Client: The target is regulatory protein RecX from Ligilactobacillus agilis: MQGDARKGAIEEYAARQSAYARQEERVKTIKGLVKLNFTKEQIIDFLTQNLNLSQQEADNAYNQAMATA

The starting nanobody is: EVQLVESGGGLVQPGGSLRLSCAASGGSIGDGNVGWFRQAPGKEREFVAAIDLREGILAYADSVKGRFTISADNSKNTAYLQMNSLKPEDTAVYYCAKGRDKYRVDWGQGTLVTVSS

Backbone model:
Amino acid sequence: MQGDARKGAIEEYAARQSAYARQEERVKTIKGLVKLNFTKEQIIDFLTQNLNLSQQEADNAYNQAMATA
Amino acid sequence: EVQLVESGGGLVQPGGSLRLSCAASGGSIGDGNVGWFRQAPGKEREFVAAIDLREGILAYADSVKGRFTISADNSKNTAYLQMNSLKPEDTAVYYCAKGRDKYRVDWGQGTLVTVSS
Repeated sequence: MQGDARKGAIEEYAARQSAYARQEERVKTIKGLVKLNFTKEQIIDFLTQNLNLSQQEADNAYNQAMATA
Repeated sequence: EVQLVESGGGLVQPGGSLRLSCAASGGSIGDGNVGWFRQAPGKEREFVAAIDLREGILAYADSVKGRFTISADNSKNTAYLQMNSLKPEDTAVYYCAKGRDKYRVDWGQGTLVTVSS
């Protein structure tokens, strides 16, 4: 248990907050694309090619956006 | 297959206006969806506005409603984004996008819009 453990915990907290912000913006983008009749497959293509998500991460993000109102 | 070229970006003061153009070749904009997205430094690319010319459907992100207007001219195979009442938070690289087929989306290279005093 070194001083680096405390610094690591702070860095992990900041990373989680940044991830939450990205997730919220991603949901809004996906919902917008759905409103405009972009297909699921086109949305997955966007998520993988432009946001650098893996196929599984893109599928998960899409499903999450569709599950929230 | 479809090439998209954005233009019209630049430096503008808050409250100003710009009109972006997205010229398409290798395919028609009238056969599907064309949209505008933007990416600010340190952020993920986000939806701004789009139009489906077959269905006559328009949509805007809440942050730009009332200020931005998307339109298209089929005879010029070009989509436009009129941006009015610009704010510093509108600063981003703006990308045009078009559905290529059921699976893929074509993207332009982007045009930079900077809103700054």

Consultant: All the structures and binding outcomes here come from computation, and none from measurement.

Client: Numbering sequentially along each chain, what do the nanobody replacements Ala59Phe, Lys102Tyr and Tyr103His do?

Consultant: Together they are predicted to be deleterious. In the starting design, Ala59 in CDR2 rests against target Leu36. In CDR3, the Lys102 backbone hydrogen-bonds to target Thr39, and Tyr103 lies against target Glu41. The variant has no reliable pose, so I cannot say which contact suffers.

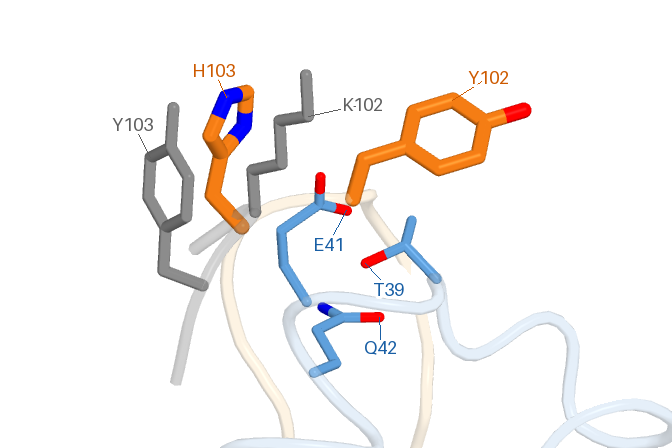
Lys102Tyr and Tyr103His near target Thr39, Glu41 and Gln42, with old side chains gray, new ones orange and target residues blue. In every panel, a dashed line is a polar contact in that particular model; the discussion ignores those that don't recur across predictions.

Client: What about Glu55Tyr with Tyr103Asn?

Consultant: This is a poorer predicted binder, and its placement is uncertain. Glu55 in CDR2 only grazes target Asn37 in the starting design. Asparagine at 103 offers target Glu41 less surface than a ring does, which may matter, though either replacement could be responsible.

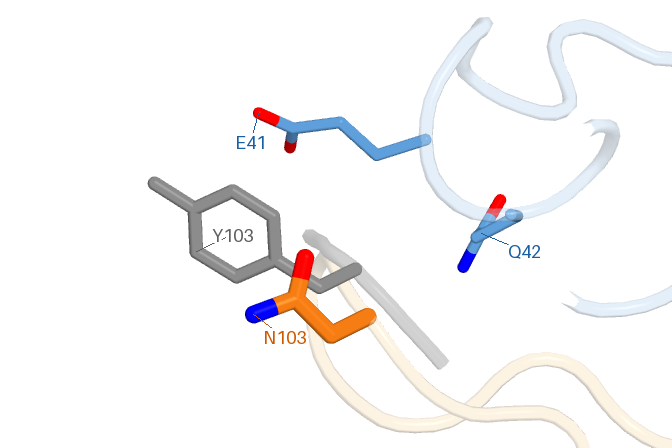
Tyr103Asn beside target Glu41 and Gln42.

Client: And Asn33Asp with Arg104Gln?

Consultant: The pair comes out behind in the prediction, with no dependable pose. Asn33 in CDR1 hydrogen-bonds to the backbone of target Leu36 and leans on target Phe38, while Arg104 in CDR3 brushes target Gln42 and Asp45. Aspartate lacks asparagine's hydrogen-bond donor, and glutamine removes a positive charge near an acid. Both are plausible costs.

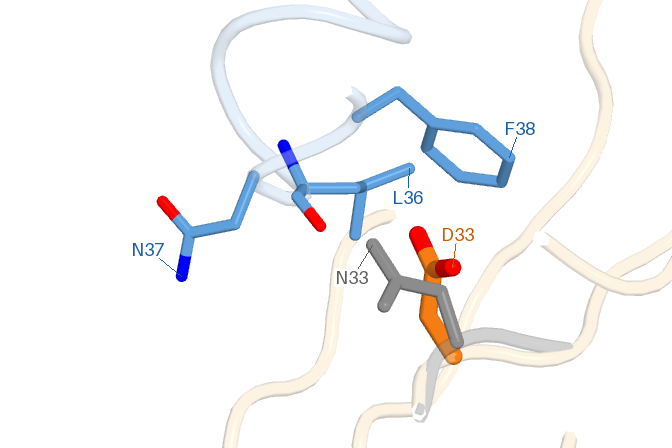
Asn33Asp laid onto the earlier design's pose, with target Leu36, Asn37 and Phe38.

Client: How do Ala50Leu and Ala59Tyr fare?

Consultant: They are predicted to diminish binding. Both CDR2 alanines sit against target Leu36, and larger side chains may crowd it. That is an inference, since the variant cannot be placed with confidence.

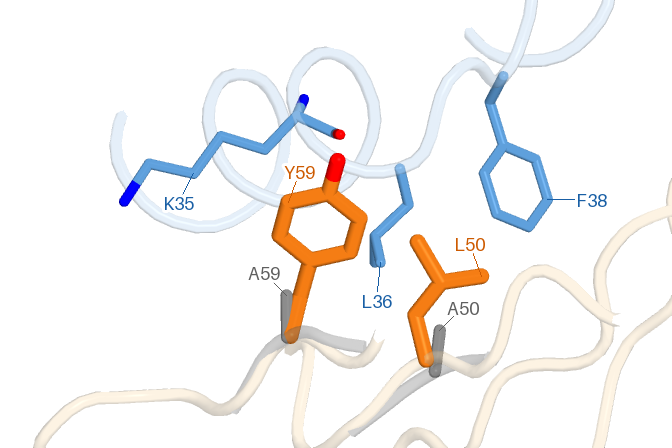
Ala50Leu and Ala59Tyr laid onto the earlier design's pose, with target Lys35, Leu36 and Phe38.

Client: What does Ala59Gly do alone?

Consultant: The modelled interface improves, and this variant becomes the incumbent. Without its methyl group, position 59 hardly reaches target Leu36, but the nanobody's Ala50 now meets target Phe38. Extra room may let the surfaces settle differently, which would also fit the poorer predictions for variants with rings at 59.

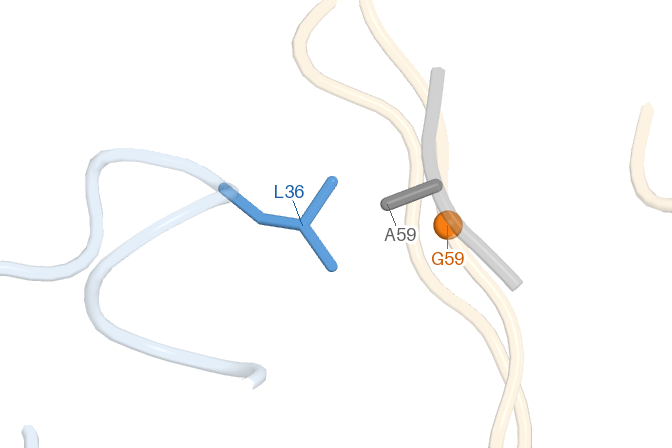
Ala59Gly next to target Leu36.

Client: On that background, what about Ile57Lys and Val105Leu?

Consultant: They are predicted to boost binding, and both join the incumbent. In CDR2, position 57 trades nonpolar contact with target Leu36 for a hydrogen bond to the backbone of target Lys35. In CDR3, Leu105 keeps valine's contact with target Gln42 and its backbone hydrogen bond to target Asp45, and also reaches target Phe38, a natural partner for leucine. The nanobody's Arg104 settles against that same Asp45. This variant cannot apportion the credit.

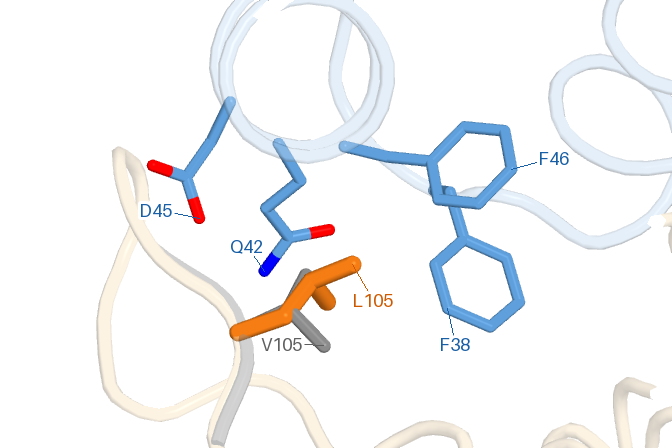
Val105Leu among target Phe38, Gln42, Asp45 and Phe46.

Client: What happens with Asn33Gly, Asp52Trp and Tyr103Ile?

Consultant: The modelled interface deteriorates. The incumbent's Asn33 hydrogen-bonds to the backbone of target Asn37 and touches target Phe38, whereas glycine holds no lasting contact. In CDR2, Trp52 spreads over target Leu36, Asn37 and Phe38 but forfeits aspartate's hydrogen bond to Asn37. Ile103 still meets target Glu41 and adds a backbone hydrogen bond with target Gln42.

Elsewhere, the nanobody's Lys57 gains contact with target Leu36 and a hydrogen bond to target Asn37, while its Glu55 and framework Phe47 lose hydrogen bonds to target Asn37 and Thr29, respectively. The gains apparently fail to repay the losses.

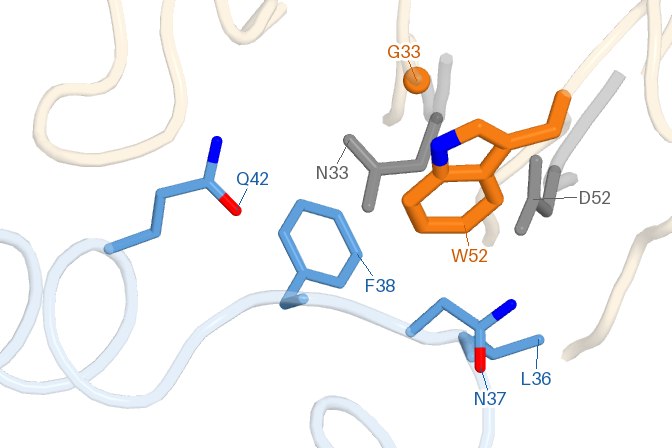
Asp52Trp and Asn33Gly with target Leu36, Asn37, Phe38 and Gln42.

Client: And Gly32Ser, Asn33Pro and Lys102Glu?

Consultant: This is a better predicted binder, so all three enter the incumbent. Ser32 in CDR1, like the glycine, has no persistent target contact. Pro33 gives up asparagine's hydrogen bond and nestles against target Asn37 and Phe38, perhaps stiffening CDR1 too. Glu102 keeps the backbone hydrogen bond to target Thr39, and the nanobody's Phe47 leaves target Leu36. These contacts do not single out the cause of the gain.

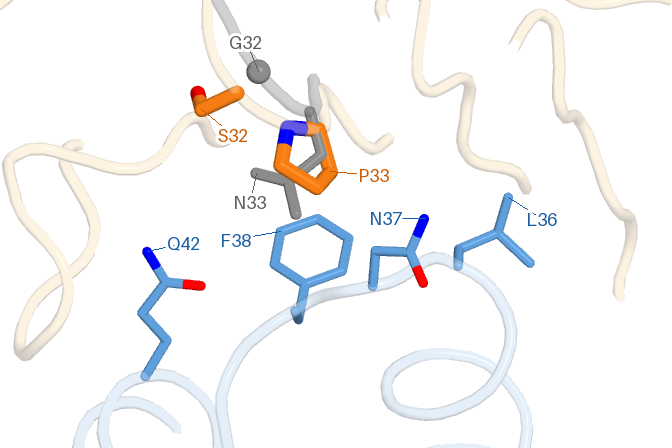
Asn33Pro and Gly32Ser near target Leu36, Asn37, Phe38 and Gln42.

Client: How about Val34Ile, Gly99Asp and Leu105Met?

Consultant: They are predicted to be strongly deleterious, leaving no trustworthy pose. In the incumbent, Val34 in CDR1 skims target Phe38, Gly99 in CDR3 skims target Gln42, and Leu105 lies against both. Added bulk, added charge or the loss of leucine's shape could each disturb this patch.

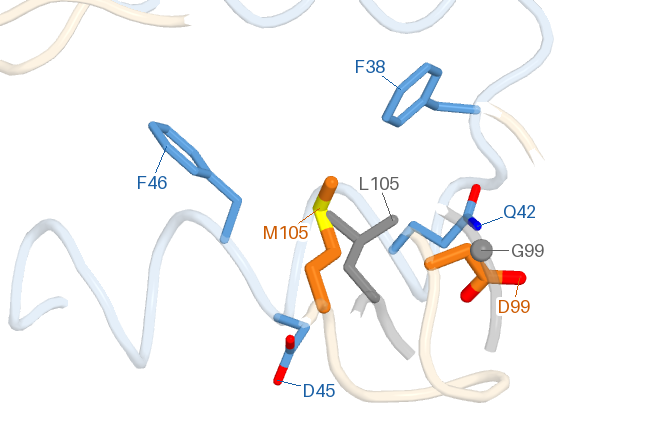
Leu105Met and Gly99Asp with target Phe38, Gln42, Asp45 and Phe46.

Client: What about Tyr103Phe with Leu105Glu?

Consultant: That variant comes out far behind in the prediction, and its pose is unresolved. Phenylalanine removes only the hydroxyl from the ring beside target Glu41. Glutamate at 105 would put a negative charge by target Phe38 and Asp45, so it is the likelier culprit, though it is not isolated here.

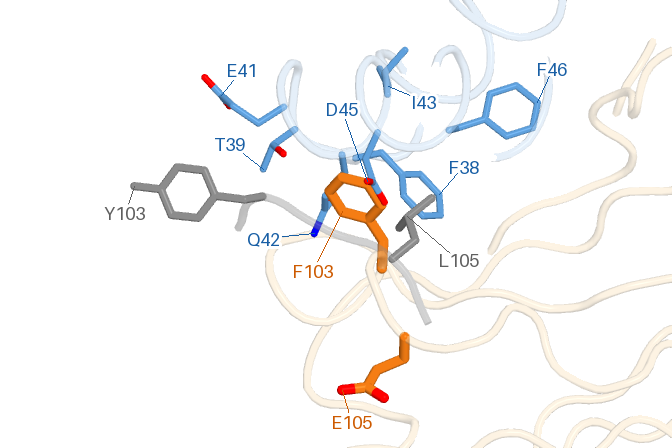
Tyr103Phe and Leu105Glu laid onto the earlier design's pose, with target Phe38, Glu41, Gln42 and Asp45.

Client: And Ala50Gly, Arg54Ser and Leu105Val?

Consultant: These are predicted to diminish binding. Gly50 and Val105 both lose target Phe38, and Gly50 only grazes target Leu36, which the nanobody's Phe47 touches again. In CDR2, Ser54 drops arginine's faint contact with target Asn37. The nanobody also loses Glu55's hydrogen bond to that asparagine and Arg104's contact with target Asp45. Thinner coverage of the target's Leu36 to Phe38 stretch is a reasonable explanation.

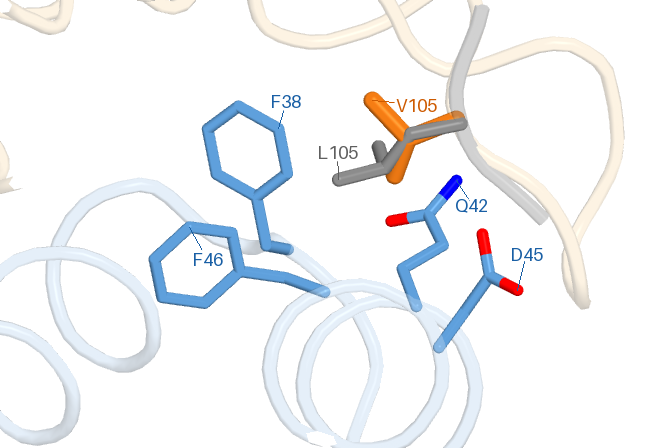
Leu105Val with target Phe38, Gln42, Asp45 and Phe46.

Client: What does Pro33Glu do by itself?

Consultant: The modelled interface deteriorates sharply. Glutamate keeps contact with target Phe38 and gains a hydrogen bond to target Gln42, and the nanobody's Phe47 regains target Leu36, but proline's fit against target Asn37 is gone. I infer that a compact, rigid, uncharged residue suits this spot better than a flexible acid, even one that forms a hydrogen bond.

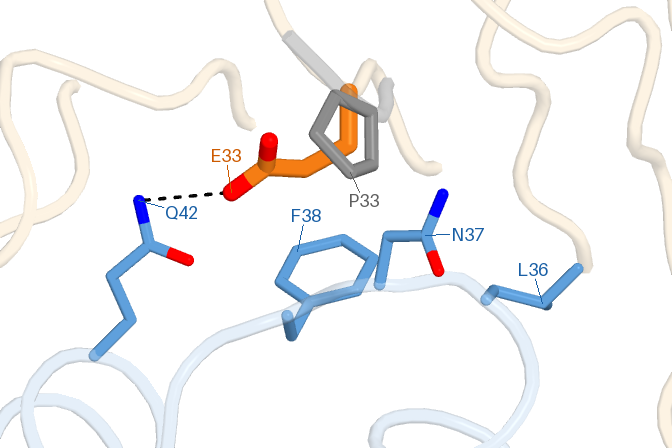
Pro33Glu near target Leu36, Asn37, Phe38 and Gln42.

Client: How do Pro33Leu, Lys57Tyr and Glu102Asn fare?

Consultant: They give a much poorer predicted binder with no credible placement. The variant removes the proline resting on target Asn37 and Phe38, and the lysine bonded to the backbone of target Lys35. Position 102 binds target Thr39 through its backbone, so its side chain may matter less, but the effects cannot be separated.

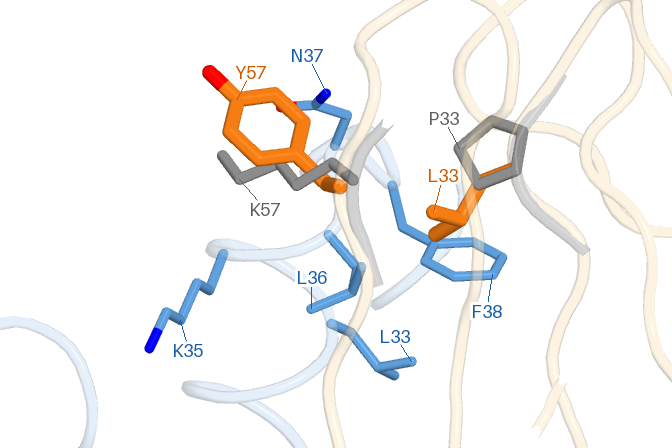
Pro33Leu and Lys57Tyr laid onto the earlier design's pose, with target Lys35, Leu36, Asn37 and Phe38.

Client: What about Leu105Val alone?

Consultant: It is predicted to be strongly deleterious. Valine retains target Gln42 and the backbone hydrogen bond to target Asp45 but falls short of target Phe38. The nanobody's Phe47 picks up target Leu36 and loses its backbone hydrogen bond to target Thr29. Leucine's extra reach therefore seems important. The contacts do not explain why the penalty is milder alongside Ala50Gly and Arg54Ser.

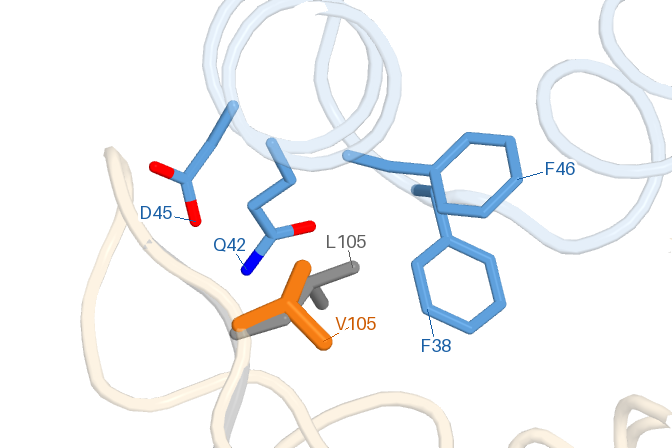
Leu105Val beside target Phe38, Gln42, Asp45 and Phe46.

Client: And Gly56Asp with Gly99Pro?

Consultant: The pair is predicted to be neutral, so the incumbent stays. Position 56 in CDR2 makes no steady target contact either way. Pro99 gains contact with target Phe38 and Gln42, but the nanobody's Ala50 loses that phenylalanine, and its Glu102 comes near the like-charged target Glu41. These effects may cancel.

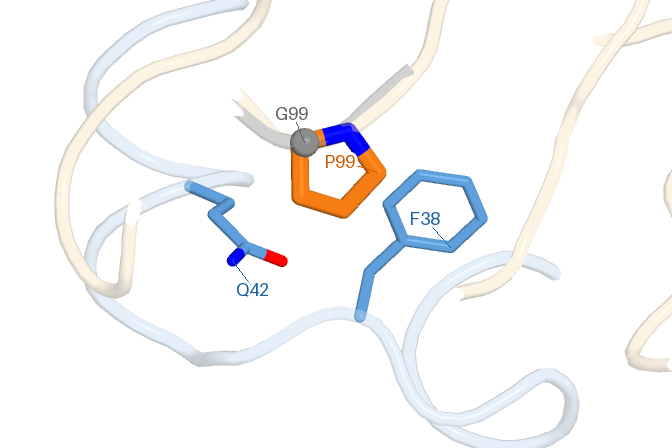
Gly99Pro with target Phe38 and Gln42.

Client: What does Arg104Lys do?

Consultant: Predicted binding is essentially unchanged, and the incumbent keeps arginine. Lysine lies against target Asp45 as arginine does, suggesting that either long, positive side chain serves.

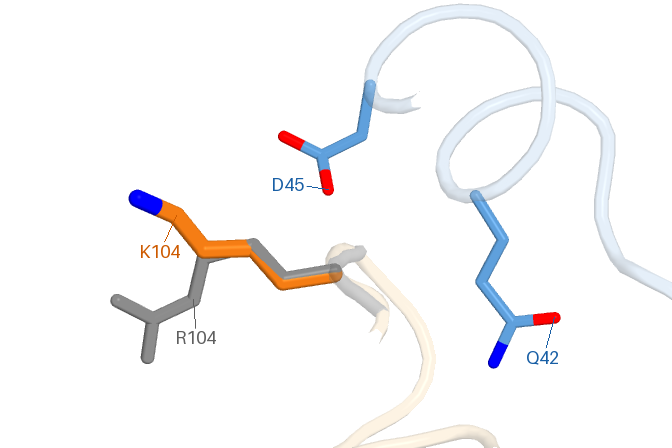
Arg104Lys near target Gln42 and Asp45.

Client: Which design is best overall?

Consultant: The incumbent, carrying Gly32Ser, Asn33Pro, Ile57Lys, Ala59Gly, Lys102Glu and Val105Leu. It is a far better predicted binder than the start, with a confidently modelled interface. Its sequence is: EVQLVESGGGLVQPGGSLRLSCAASGGSIGDSPVGWFRQAPGKEREFVAAIDLREGKLGYADSVKGRFTISADNSKNTAYLQMNSLKPEDTAVYYCAKGRDEYRLDWGQGTLVTVSS

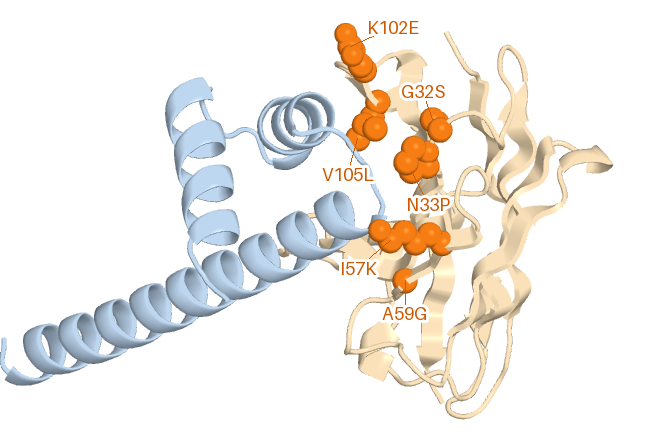
The whole final complex, with the target pale blue, the nanobody pale orange and side chains that differ from the start as orange spheres.

Client: So what does this target want from a binder?

Consultant: The predictions favor snug, nonpolar coverage of target Phe38 by the nanobody's Pro33, Ala50 and Leu105, with glycine leaving room at 59 beside target Leu36. Single replacements support Pro33, Gly59 and Leu105 most directly.

Around that patch, the favored design offers polar partners: Asp52 and Glu55 for target Asn37, and Lys57 for the backbone of target Lys35. Its CDR3 backbone hydrogen-bonds to target Thr39, Gln42 and Asp45, with Tyr103 against target Glu41 and arginine or lysine at 104 against Asp45.

The framework, never varied here, also carries the interface. Its Phe37, Arg45, Phe47 and Trp107 cover target Thr29, Leu33, Phe46 and Asn50 between them, and its Glu44 forms a salt bridge with target Arg26.

The predictions disfavor glutamate at 33 and valine at 105. With less certainty, because those replacements come in combinations, they also argue against bulk at 50, 52 and 59 and an acid at 105.